A tryptophan sits on a strand of methyl-accepting chemotaxis protein 4 from Hyphomicrobiales, at a site where leucines, a proline and an isoleucine mingle with charged side chains. This protein is the target for a series of variants of a 92-residue minibinder.

Target sequence: MIKSKIAVLLITGLSMAGSTTAFAAERGSADEATAMLDKAVAHYQSAGADTALADFSATDKGWQDRDLYVFCFDDAGVTVAHGANAKLIGRDLSGLKDADGKEFVMELVSTGKSGGGWVDYRWPNPVSKKIEPKSSVVKSAGDHICGVGIYK

Starting binder: SKLLREIVEIIKELFKFIKEKGITDPEELEKVYRKYKKKAAELVKKNPDDAEIIFGEDDDDPDFLIVTFKSGKVEIFDFASEKALEYYENAQ

Structure prediction before any mutation:
């Protein structure tokens, strides 16, 4: 990192003509989201619900990675953890529709209760700060439904 | 609700303004989105018994607001998408 900064500064005449689109995206992958969700469920089981949910929502506990974060709902669609927006905690999102009119929260809940899976919707990306297509994998964690999404 | 309808009217005014002025430059569009988002945010703040902004009220926040209403309804208002107007109008 430090050595490459110096080299870039010294040879700016060569230009940064390399593909700017080849930089590793700040986006998480489906495999990374699945791995984060599995780690979150294991943490929930080992630390207990109250501790794990607080950790997922805290910005300094290692539960954010680029645009990857953990969110959880109760059975009613109330947010109990959210790694990108803690103000959502305690809010009943069961009737929320995305910009395409999809009622995605109860689909996330029902999918998580039915053995897990992926749900597509639109949601704010915490990195780009835009509403983008998102796909989240969800599964049960005790009495809650937790998920991690990727932005497409 | 009356407040929800007023926010939707602000978004309608936004896209009417963009069309009437022929604004297409991305940088100028962002300024207009931010201006109208701020107008909507101030309207919500003047009505604290009816709604609360849970995201988007700061000047450097993205071009959307997340608002919870006293009914318990939570809504995302996208100021950068004219297509979203159809959803808001049907949700009233």
């Amino acid at each position: 990192m430090i050595k490459s900064k110096i080299a870039v500064l010294l040879i700016t005449g060569l230009s940064m003509a390399g593909s700017t689109t080849a930089f590793a995206a700040e986006r998480g992958s489906a495999d990374e989201a699945t791995a984060m969700l599995d780690k979150a469920v294991a943490h929930y089981q080992s630390a207990g619900a109250d501790t794990a949910l607080a950790d997922f929502s805290a910005t300094d506990k290692g539960w954010q990675d680029r645009d990857l974060y953990v969110f959880c709902f109760d059975d009613a669609g109330v947010t109990v953890a959210h790694g990108a927006n803690a103000k959502l905690i305690g809010r009943d999102l069961s009737g929320l529709k995305d910009a395409d009119g999809k009622e995605f929260v109860m689909e996330l809940v029902s999918t998580g209760k039915s053995g897990g899976g992926w749900v597509d919707y639109r949601w704010p990306n915490p990195v780009s700060k835009k509403i983008e297509p998102k796909s989240s994998v969800v599964k049960s964690a005790g009495d809650h439904i937790c998920g991690v999404g990727i932005y497409k | 609700s009356k407040l929800l309808r007023e926010i939707v009217e602000i978004i309608k005014e936004l896209f009417k303004f963009i069309k009437e002025k022929g604004i297409t430059d991305p940088e100028e569009l962002e300024k207009v989105y931010r201006k109208y988002k701020k107008k909507a945010a101030e309207l919500v703040k003047k009505n604290p018994d009816d709604a609360e902004i849970i995201f988007g009220e700061d000047d450097d926040d993205p071009d959307f607001l997340i608002v919870t209403f006293k009914s318990g309804k939570v809504e995302i208002f996208d100021f950068a998408s004219e297509k979203a107007l159809e959803y808001y109008e049907n949700a009233q």

The tryptophan is the target's Trp123, and the binder faces the site mainly with three strands. Every verdict on binding here is computed from a predicted structure, with nothing measured. Each step makes one or two swaps in the working design, the best variant so far.

## Step 1: position 54

The first swap puts tryptophan in place of Ile54, which lies on the binder's first strand against the target's Lys87. The variant scores far below the starting design and is dropped. No reliable pose emerges, so crowding by the large ring is only a guess.

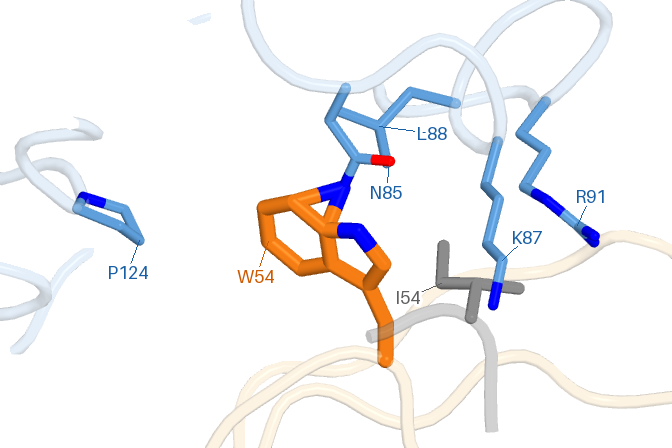
Tryptophan (orange) in place of the binder's Ile54 (gray), with target residues including Lys87, Leu88 and Arg91 in blue. Throughout, dashed lines are the polar contacts of just the one model drawn; the discussion ignores those that don't recur across predictions.

## Step 2: position 54

Lysine goes in place of Ile54, the same neighbour of target Lys87. This is expected to reduce affinity sharply, and isoleucine stays. The binder cannot be placed with confidence, though a positive charge plausibly sits poorly near the target's Lys87 and Arg91.

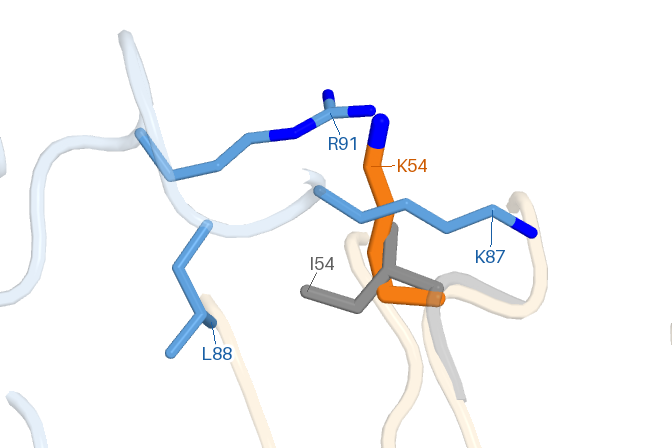
Lysine in place of Ile54, overlaid on the earlier pose beside target Lys87, Leu88 and Arg91.

## Step 3: position 76

The third strand receives methionine in place of Ile76, which rests on target Leu96 and Trp123. Scoring far above the start, this becomes the working design. Methionine keeps the contact with Trp123 and reaches the target's Asp98, Pro124 and Ile131, while binder Ile54 gains a backbone hydrogen bond to target Asn85. The longer, unbranched chain probably follows this surface more closely and lets the sheet settle.

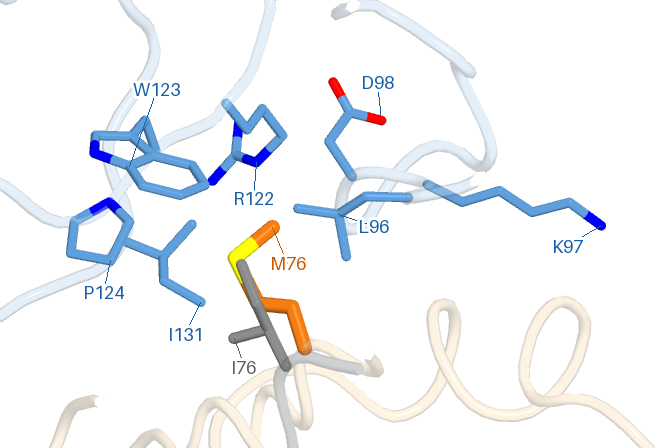
Methionine in place of Ile76, with target Leu96, Asp98, Trp123, Pro124 and Ile131.

## Step 4: positions 24 and 87

This step pairs lysine in place of Thr24, a loop residue without lasting target contact, with asparagine in place of Tyr87, which lies on target Asp100 and Gly101 from the third helix. Predicted affinity is about unchanged, and neither swap is kept. The lysine stays clear of the target, while asparagine hydrogen-bonds to the backbone of its Asp98 and Ala99, perhaps an even trade for the ring's packing.

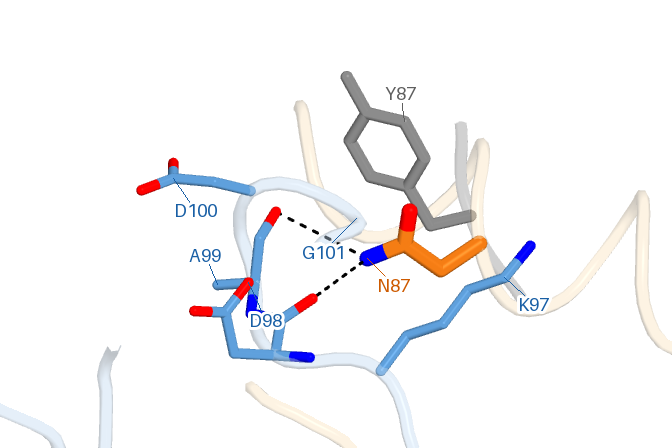
Asparagine in place of Tyr87, beside the target loop from Lys97 to Gly101.

## Step 5: position 78

Phenylalanine is tried in place of Asp78, a third-strand residue touching target Ala99 and Ile131. It scores below the working design and is set aside. The ring adds contact with target Asp98, but binder Met76 loses that partner, and the salt bridge from binder Asp63 to target Lys130 disappears. Both the added bulk and the missing charge may be costly.

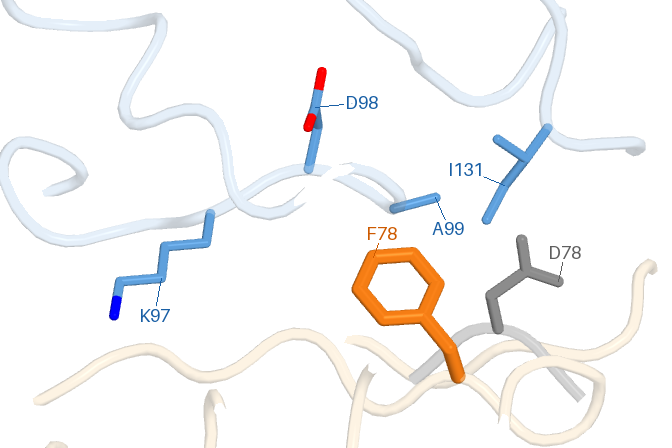
Phenylalanine in place of Asp78, near target Asp98, Ala99 and Ile131.

## Step 6: position 68

On the second strand, glutamate goes in place of Thr68, which only grazes target Arg91. The swap is expected to enhance affinity and is carried forward. Glutamate forms a salt bridge with that arginine, and target Lys87 gains a salt bridge to binder Glu52 and a backbone hydrogen bond with binder Ile53. A longer, acidic side chain seems to suit this basic patch.

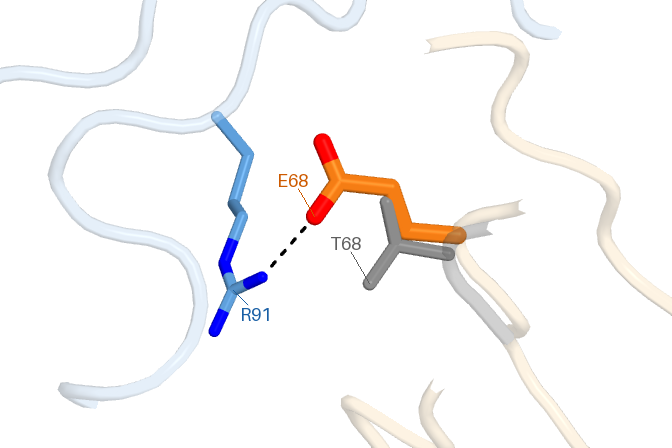
Glutamate in place of Thr68, with target Arg91.

## Step 7: position 90

Near the end of the third helix, tyrosine stands in place of Asn90, which has no regular partner on the target. The two designs score alike, so asparagine remains. Tyrosine finds no partner either, suggesting that the position lies outside the interface.

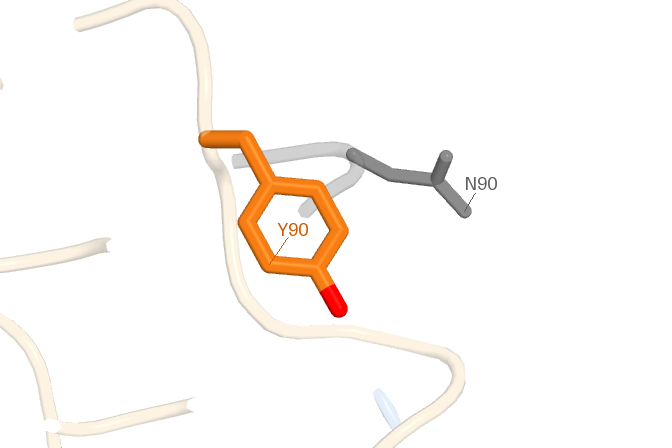
Tyrosine in place of Asn90, with the earlier binder overlaid on the new pose and no target residue near enough to draw.

## Step 8: position 55

Next comes isoleucine in place of Phe55, whose ring meets target Asn85, Trp123 and Pro124. Little change in affinity is expected, and phenylalanine is retained. Isoleucine touches the target's Asn85 and Leu88 but leaves the other two. Binder Met76 picks up target Pro124, which may partly offset that loss and the loss of polar contacts elsewhere.

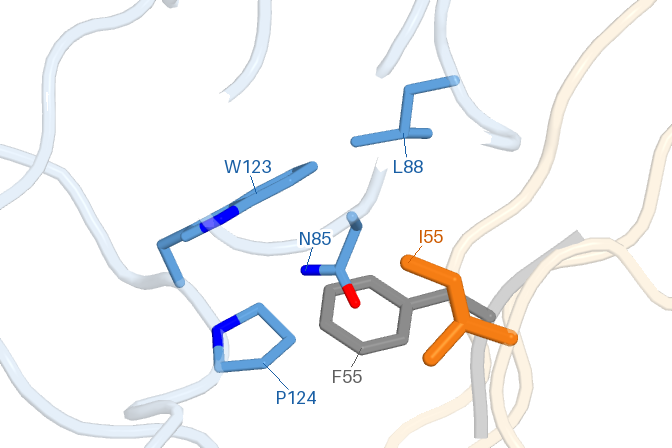
Isoleucine in place of Phe55, with target Asn85, Leu88, Trp123 and Pro124.

## Step 9: positions 52 and 78

Aspartate in place of Glu52 accompanies leucine in place of Asp78. Glu52 forms salt bridges with target Lys87 and Arg91, and Asp78 touches target Ala99 and Ile131. The pair scores below the working design and is discarded. The shorter acid holds only the arginine, while leucine preserves the packing but removes a charge. Either change could be responsible.

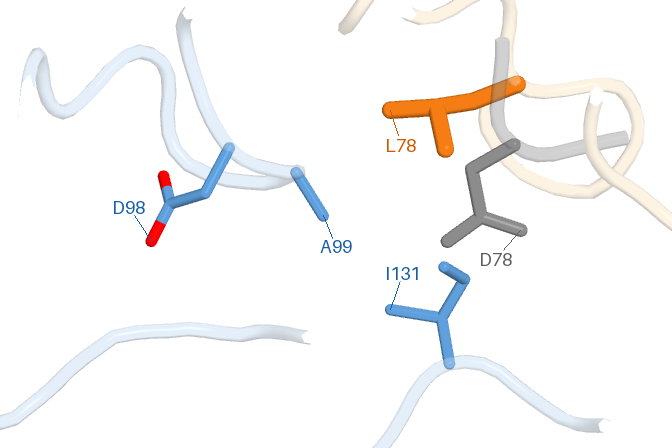
Leucine in place of Asp78, near target Asp98, Ala99 and Ile131.

## Step 10: positions 54 and 72

The swaps are glutamine in place of Ile54 and histidine in place of Gly72. The isoleucine now lies against target Leu88 and Arg91, with a backbone hydrogen bond to Asn85, and the glycine brushes target Asp92. Together they are expected to reduce affinity greatly, and both are dropped. The pose shifts: glutamine touches only the arginine, histidine makes no lasting contact, and binder Glu52 loses its salt bridges. A polar residue at 54 may unseat the strand, but the histidine cannot be ruled out.

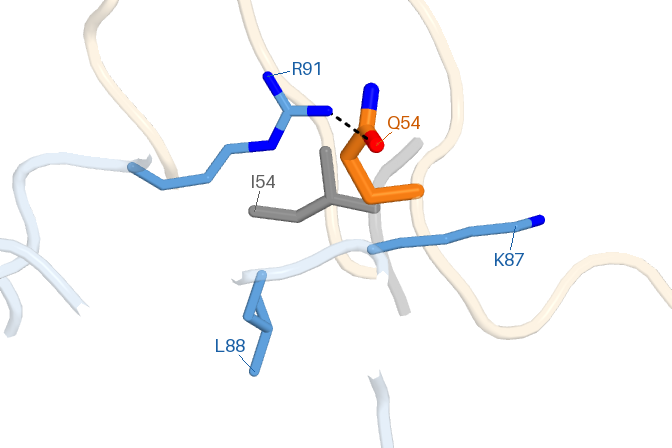
Glutamine in place of Ile54, with target Lys87, Leu88 and Arg91.

## Step 11: positions 61 and 87

Histidine in place of Asp61, a loop residue with no stable target contact, is combined with asparagine in place of Tyr87, which rests on target Asp100 and Gly101. This variant scores above the working design and succeeds it. Histidine leans on target Lys129, and binder Pro62 and Asp63 pack against target Lys130, although salt bridges to Lys129 are lost. Asparagine touches target Lys97 and hydrogen-bonds to the backbone of target Asp98. The even result in step 4 points toward the histidine as the cause, but neither swap is tested alone.

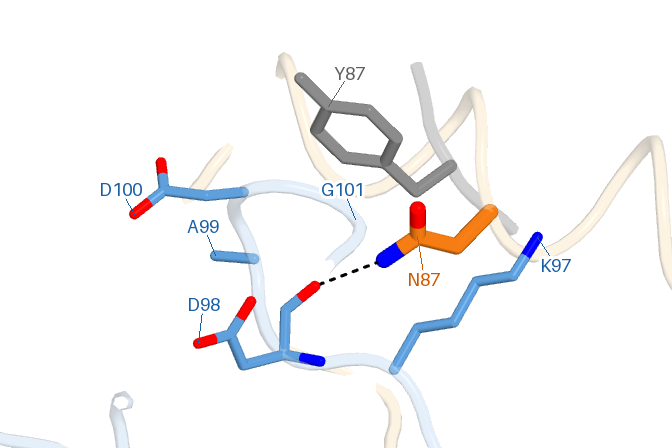
Asparagine in place of Tyr87, with target Lys97, Asp98, Ala99, Asp100 and Gly101.

## Step 12: position 78

Glutamate in place of Asp78 lengthens an acid that now touches only target Ile131. The result is roughly a tie, and aspartate stays. Glutamate adds a salt bridge to target Arg122 and a hydrogen bond to the backbone of target Ala99. The cost of ordering and desolvating a longer chain may cancel their benefit.

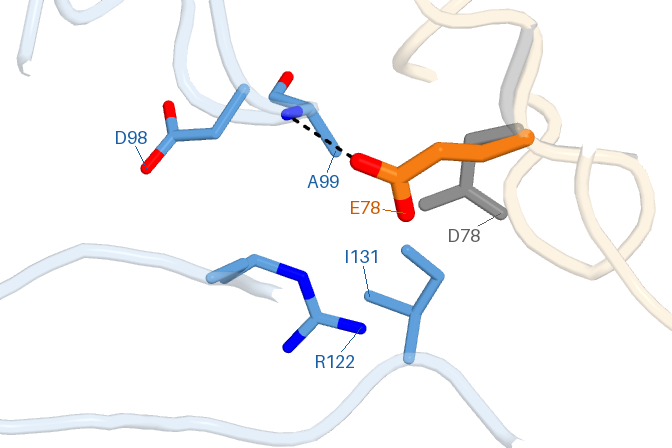
Glutamate in place of Asp78, with target Ala99, Arg122 and Ile131.

## Step 13: positions 76 and 87

Here glutamine goes in place of Met76, which contacts target Asp98, Phe104 and Trp123, and serine in place of Asn87, which engages target Lys97 and Asp98. The combination is expected to reduce affinity and is not adopted. Glutamine touches the target's Trp123 and Ile131 but misses Phe104, while serine only skims the loop. Polarity among aromatic rings, the lost hydrogen bond at binder position 87, or both could account for this.

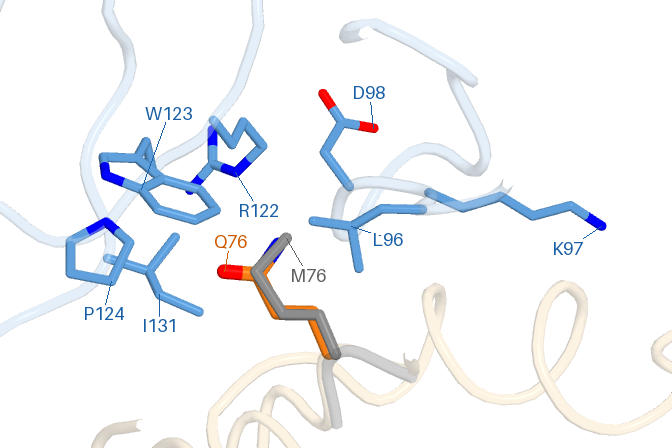
Glutamine in place of Met76, with target Asp98, Trp123 and Ile131.

## Step 14: positions 64 and 74

Valine in place of Phe64 comes with tyrosine in place of Val74. The old ring covers target Pro124 and Ile131, and the old valine meets target Leu93 and Leu96. The variant scores below the working design, which stands. Val64 keeps the same partners with less surface, while Tyr74 leaves Leu96 and hydrogen-bonds to target Arg91. Hydrophobic packing probably suffers, though the two effects cannot be separated.

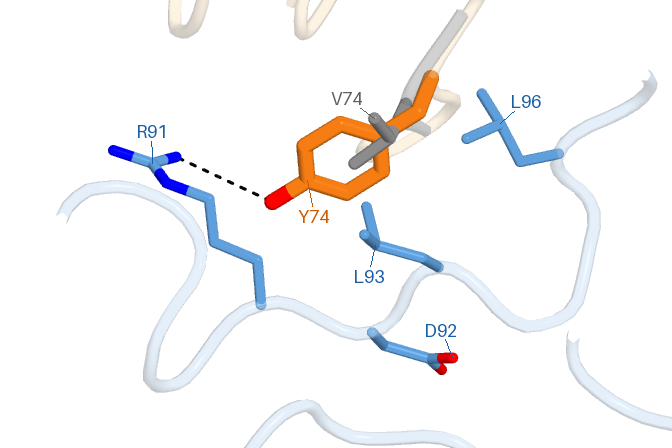
Tyrosine in place of Val74, with target Arg91, Asp92, Leu93 and Leu96.

## Step 15: positions 52 and 87

This step sets isoleucine in place of Glu52, the partner of target Lys87 and Arg91, and tyrosine in place of Asn87, the partner of target Lys97 and Asp98. It scores far below the working design and is abandoned. Isoleucine scarcely reaches the arginine, and tyrosine has no persistent contact. The lost salt bridges are a likely cause, since earlier working designs tolerate this tyrosine, but both swaps may contribute.

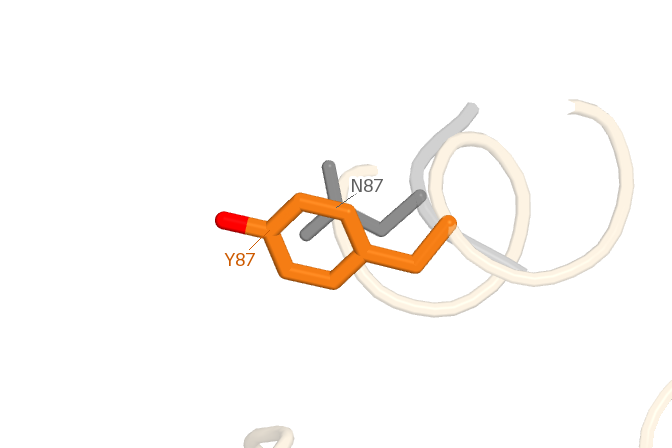
Tyrosine in place of Asn87, with the earlier binder overlaid on the new pose and no target residue within drawing range.

## Step 16: position 54

Tryptophan returns in place of Ile54, which in this design contacts target Asn85, Leu88 and Arg91. The swap is expected to reduce affinity, so isoleucine remains. The ring lies along the target's Arg91, Asp92 and Leu93. Binder Glu52 loses its salt bridge to target Lys87, and binder Glu68 its bridge to Arg91, suggesting that the bulk disturbs the surrounding polar network.

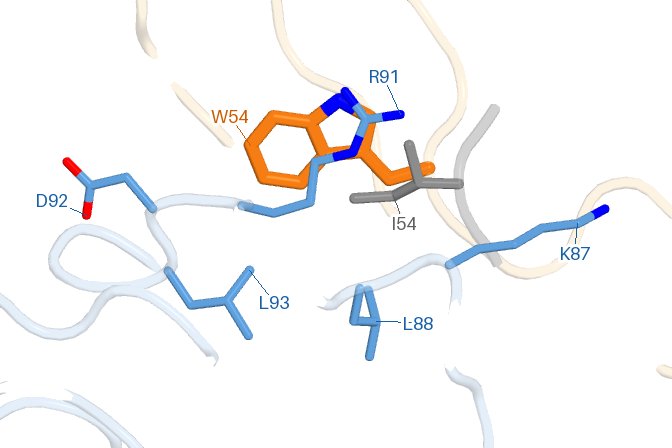
Tryptophan in place of Ile54, with target Lys87, Leu88, Arg91, Asp92 and Leu93.

## Step 17: position 74

Lysine is tried in place of Val74, which sits against target Leu93 and Leu96. It scores below the working design and is left behind. Lysine hydrogen-bonds to the backbone of target Asp92 but gives up the leucines, apparently a poor exchange for nonpolar packing.

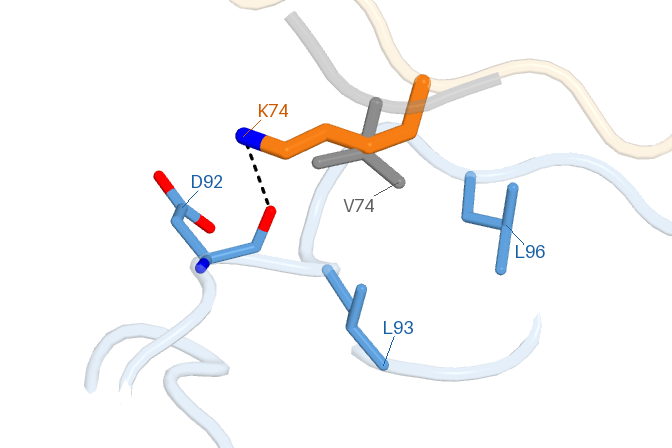
Lysine in place of Val74, with target Asp92, Leu93 and Leu96.

## Step 18: position 64

The second strand takes isoleucine in place of Phe64, whose ring lies on target Pro124 and Ile131. This is expected to reduce affinity, and phenylalanine is kept. Isoleucine has the same partners, but binder Phe55 loses touch with target Trp123, as it does in step 14. The broad ring may both cover the proline better and support neighbouring packing.

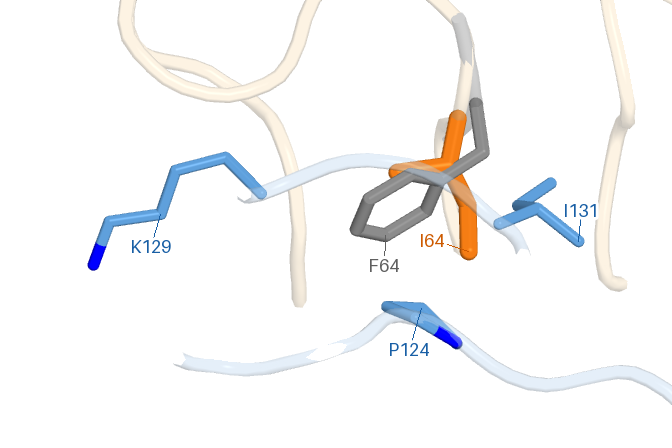
Isoleucine in place of Phe64, with target Pro124, Lys129 and Ile131.

## The resulting design

The best design overall is that of step 11, which scores far above the start and has a confidently predicted interface. It carries histidine in place of Asp61, glutamate in place of Thr68, methionine in place of Ile76 and asparagine in place of Tyr87.

Final binder: SKLLREIVEIIKELFKFIKEKGITDPEELEKVYRKYKKKAAELVKKNPDDAEIIFGEDDDHPDFLIVEFKSGKVEMFDFASEKALENYENAQ

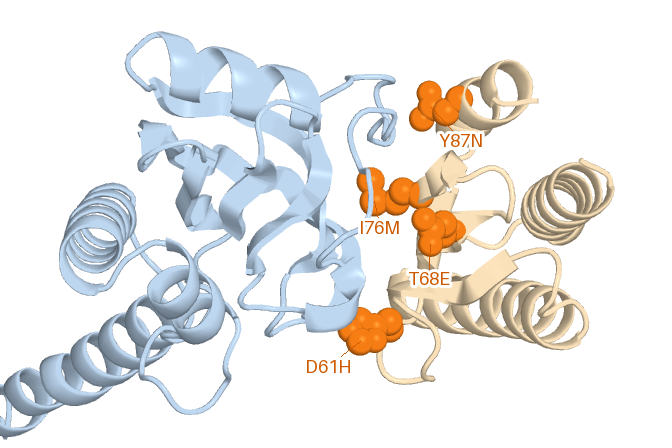
The final complex, with the target pale blue, the binder pale orange and the side chains that differ from the start as orange spheres.

The predictions favor a binder sheet with a closely fitted nonpolar centre. It has flexible methionine at 76 against target Trp123 and Phe104, phenylalanine at 64 over target Pro124 and Ile131, valine at 74 on target Leu93 and Leu96, and isoleucine at 54 beside target Leu88. Position 55 accepts phenylalanine or isoleucine.

Around that centre, they favor glutamates at 52 and 68, long enough to reach the target's patch of Lys87 and Arg91, and either acid at 78. Histidine at 61 and asparagine at 87 are favored as a pair, while the swaps at 24 and 90 show no evident effect.

The predictions weigh against bulky or charged residues at 54, lysine at 74, a smaller aliphatic residue at 64 and a hydrophobic one at 78. On the weaker evidence of paired swaps, they also discourage a polar residue at 76 and shortening or removing the acid at 52. In these models, an added hydrogen bond does not make up for lost packing at the centre.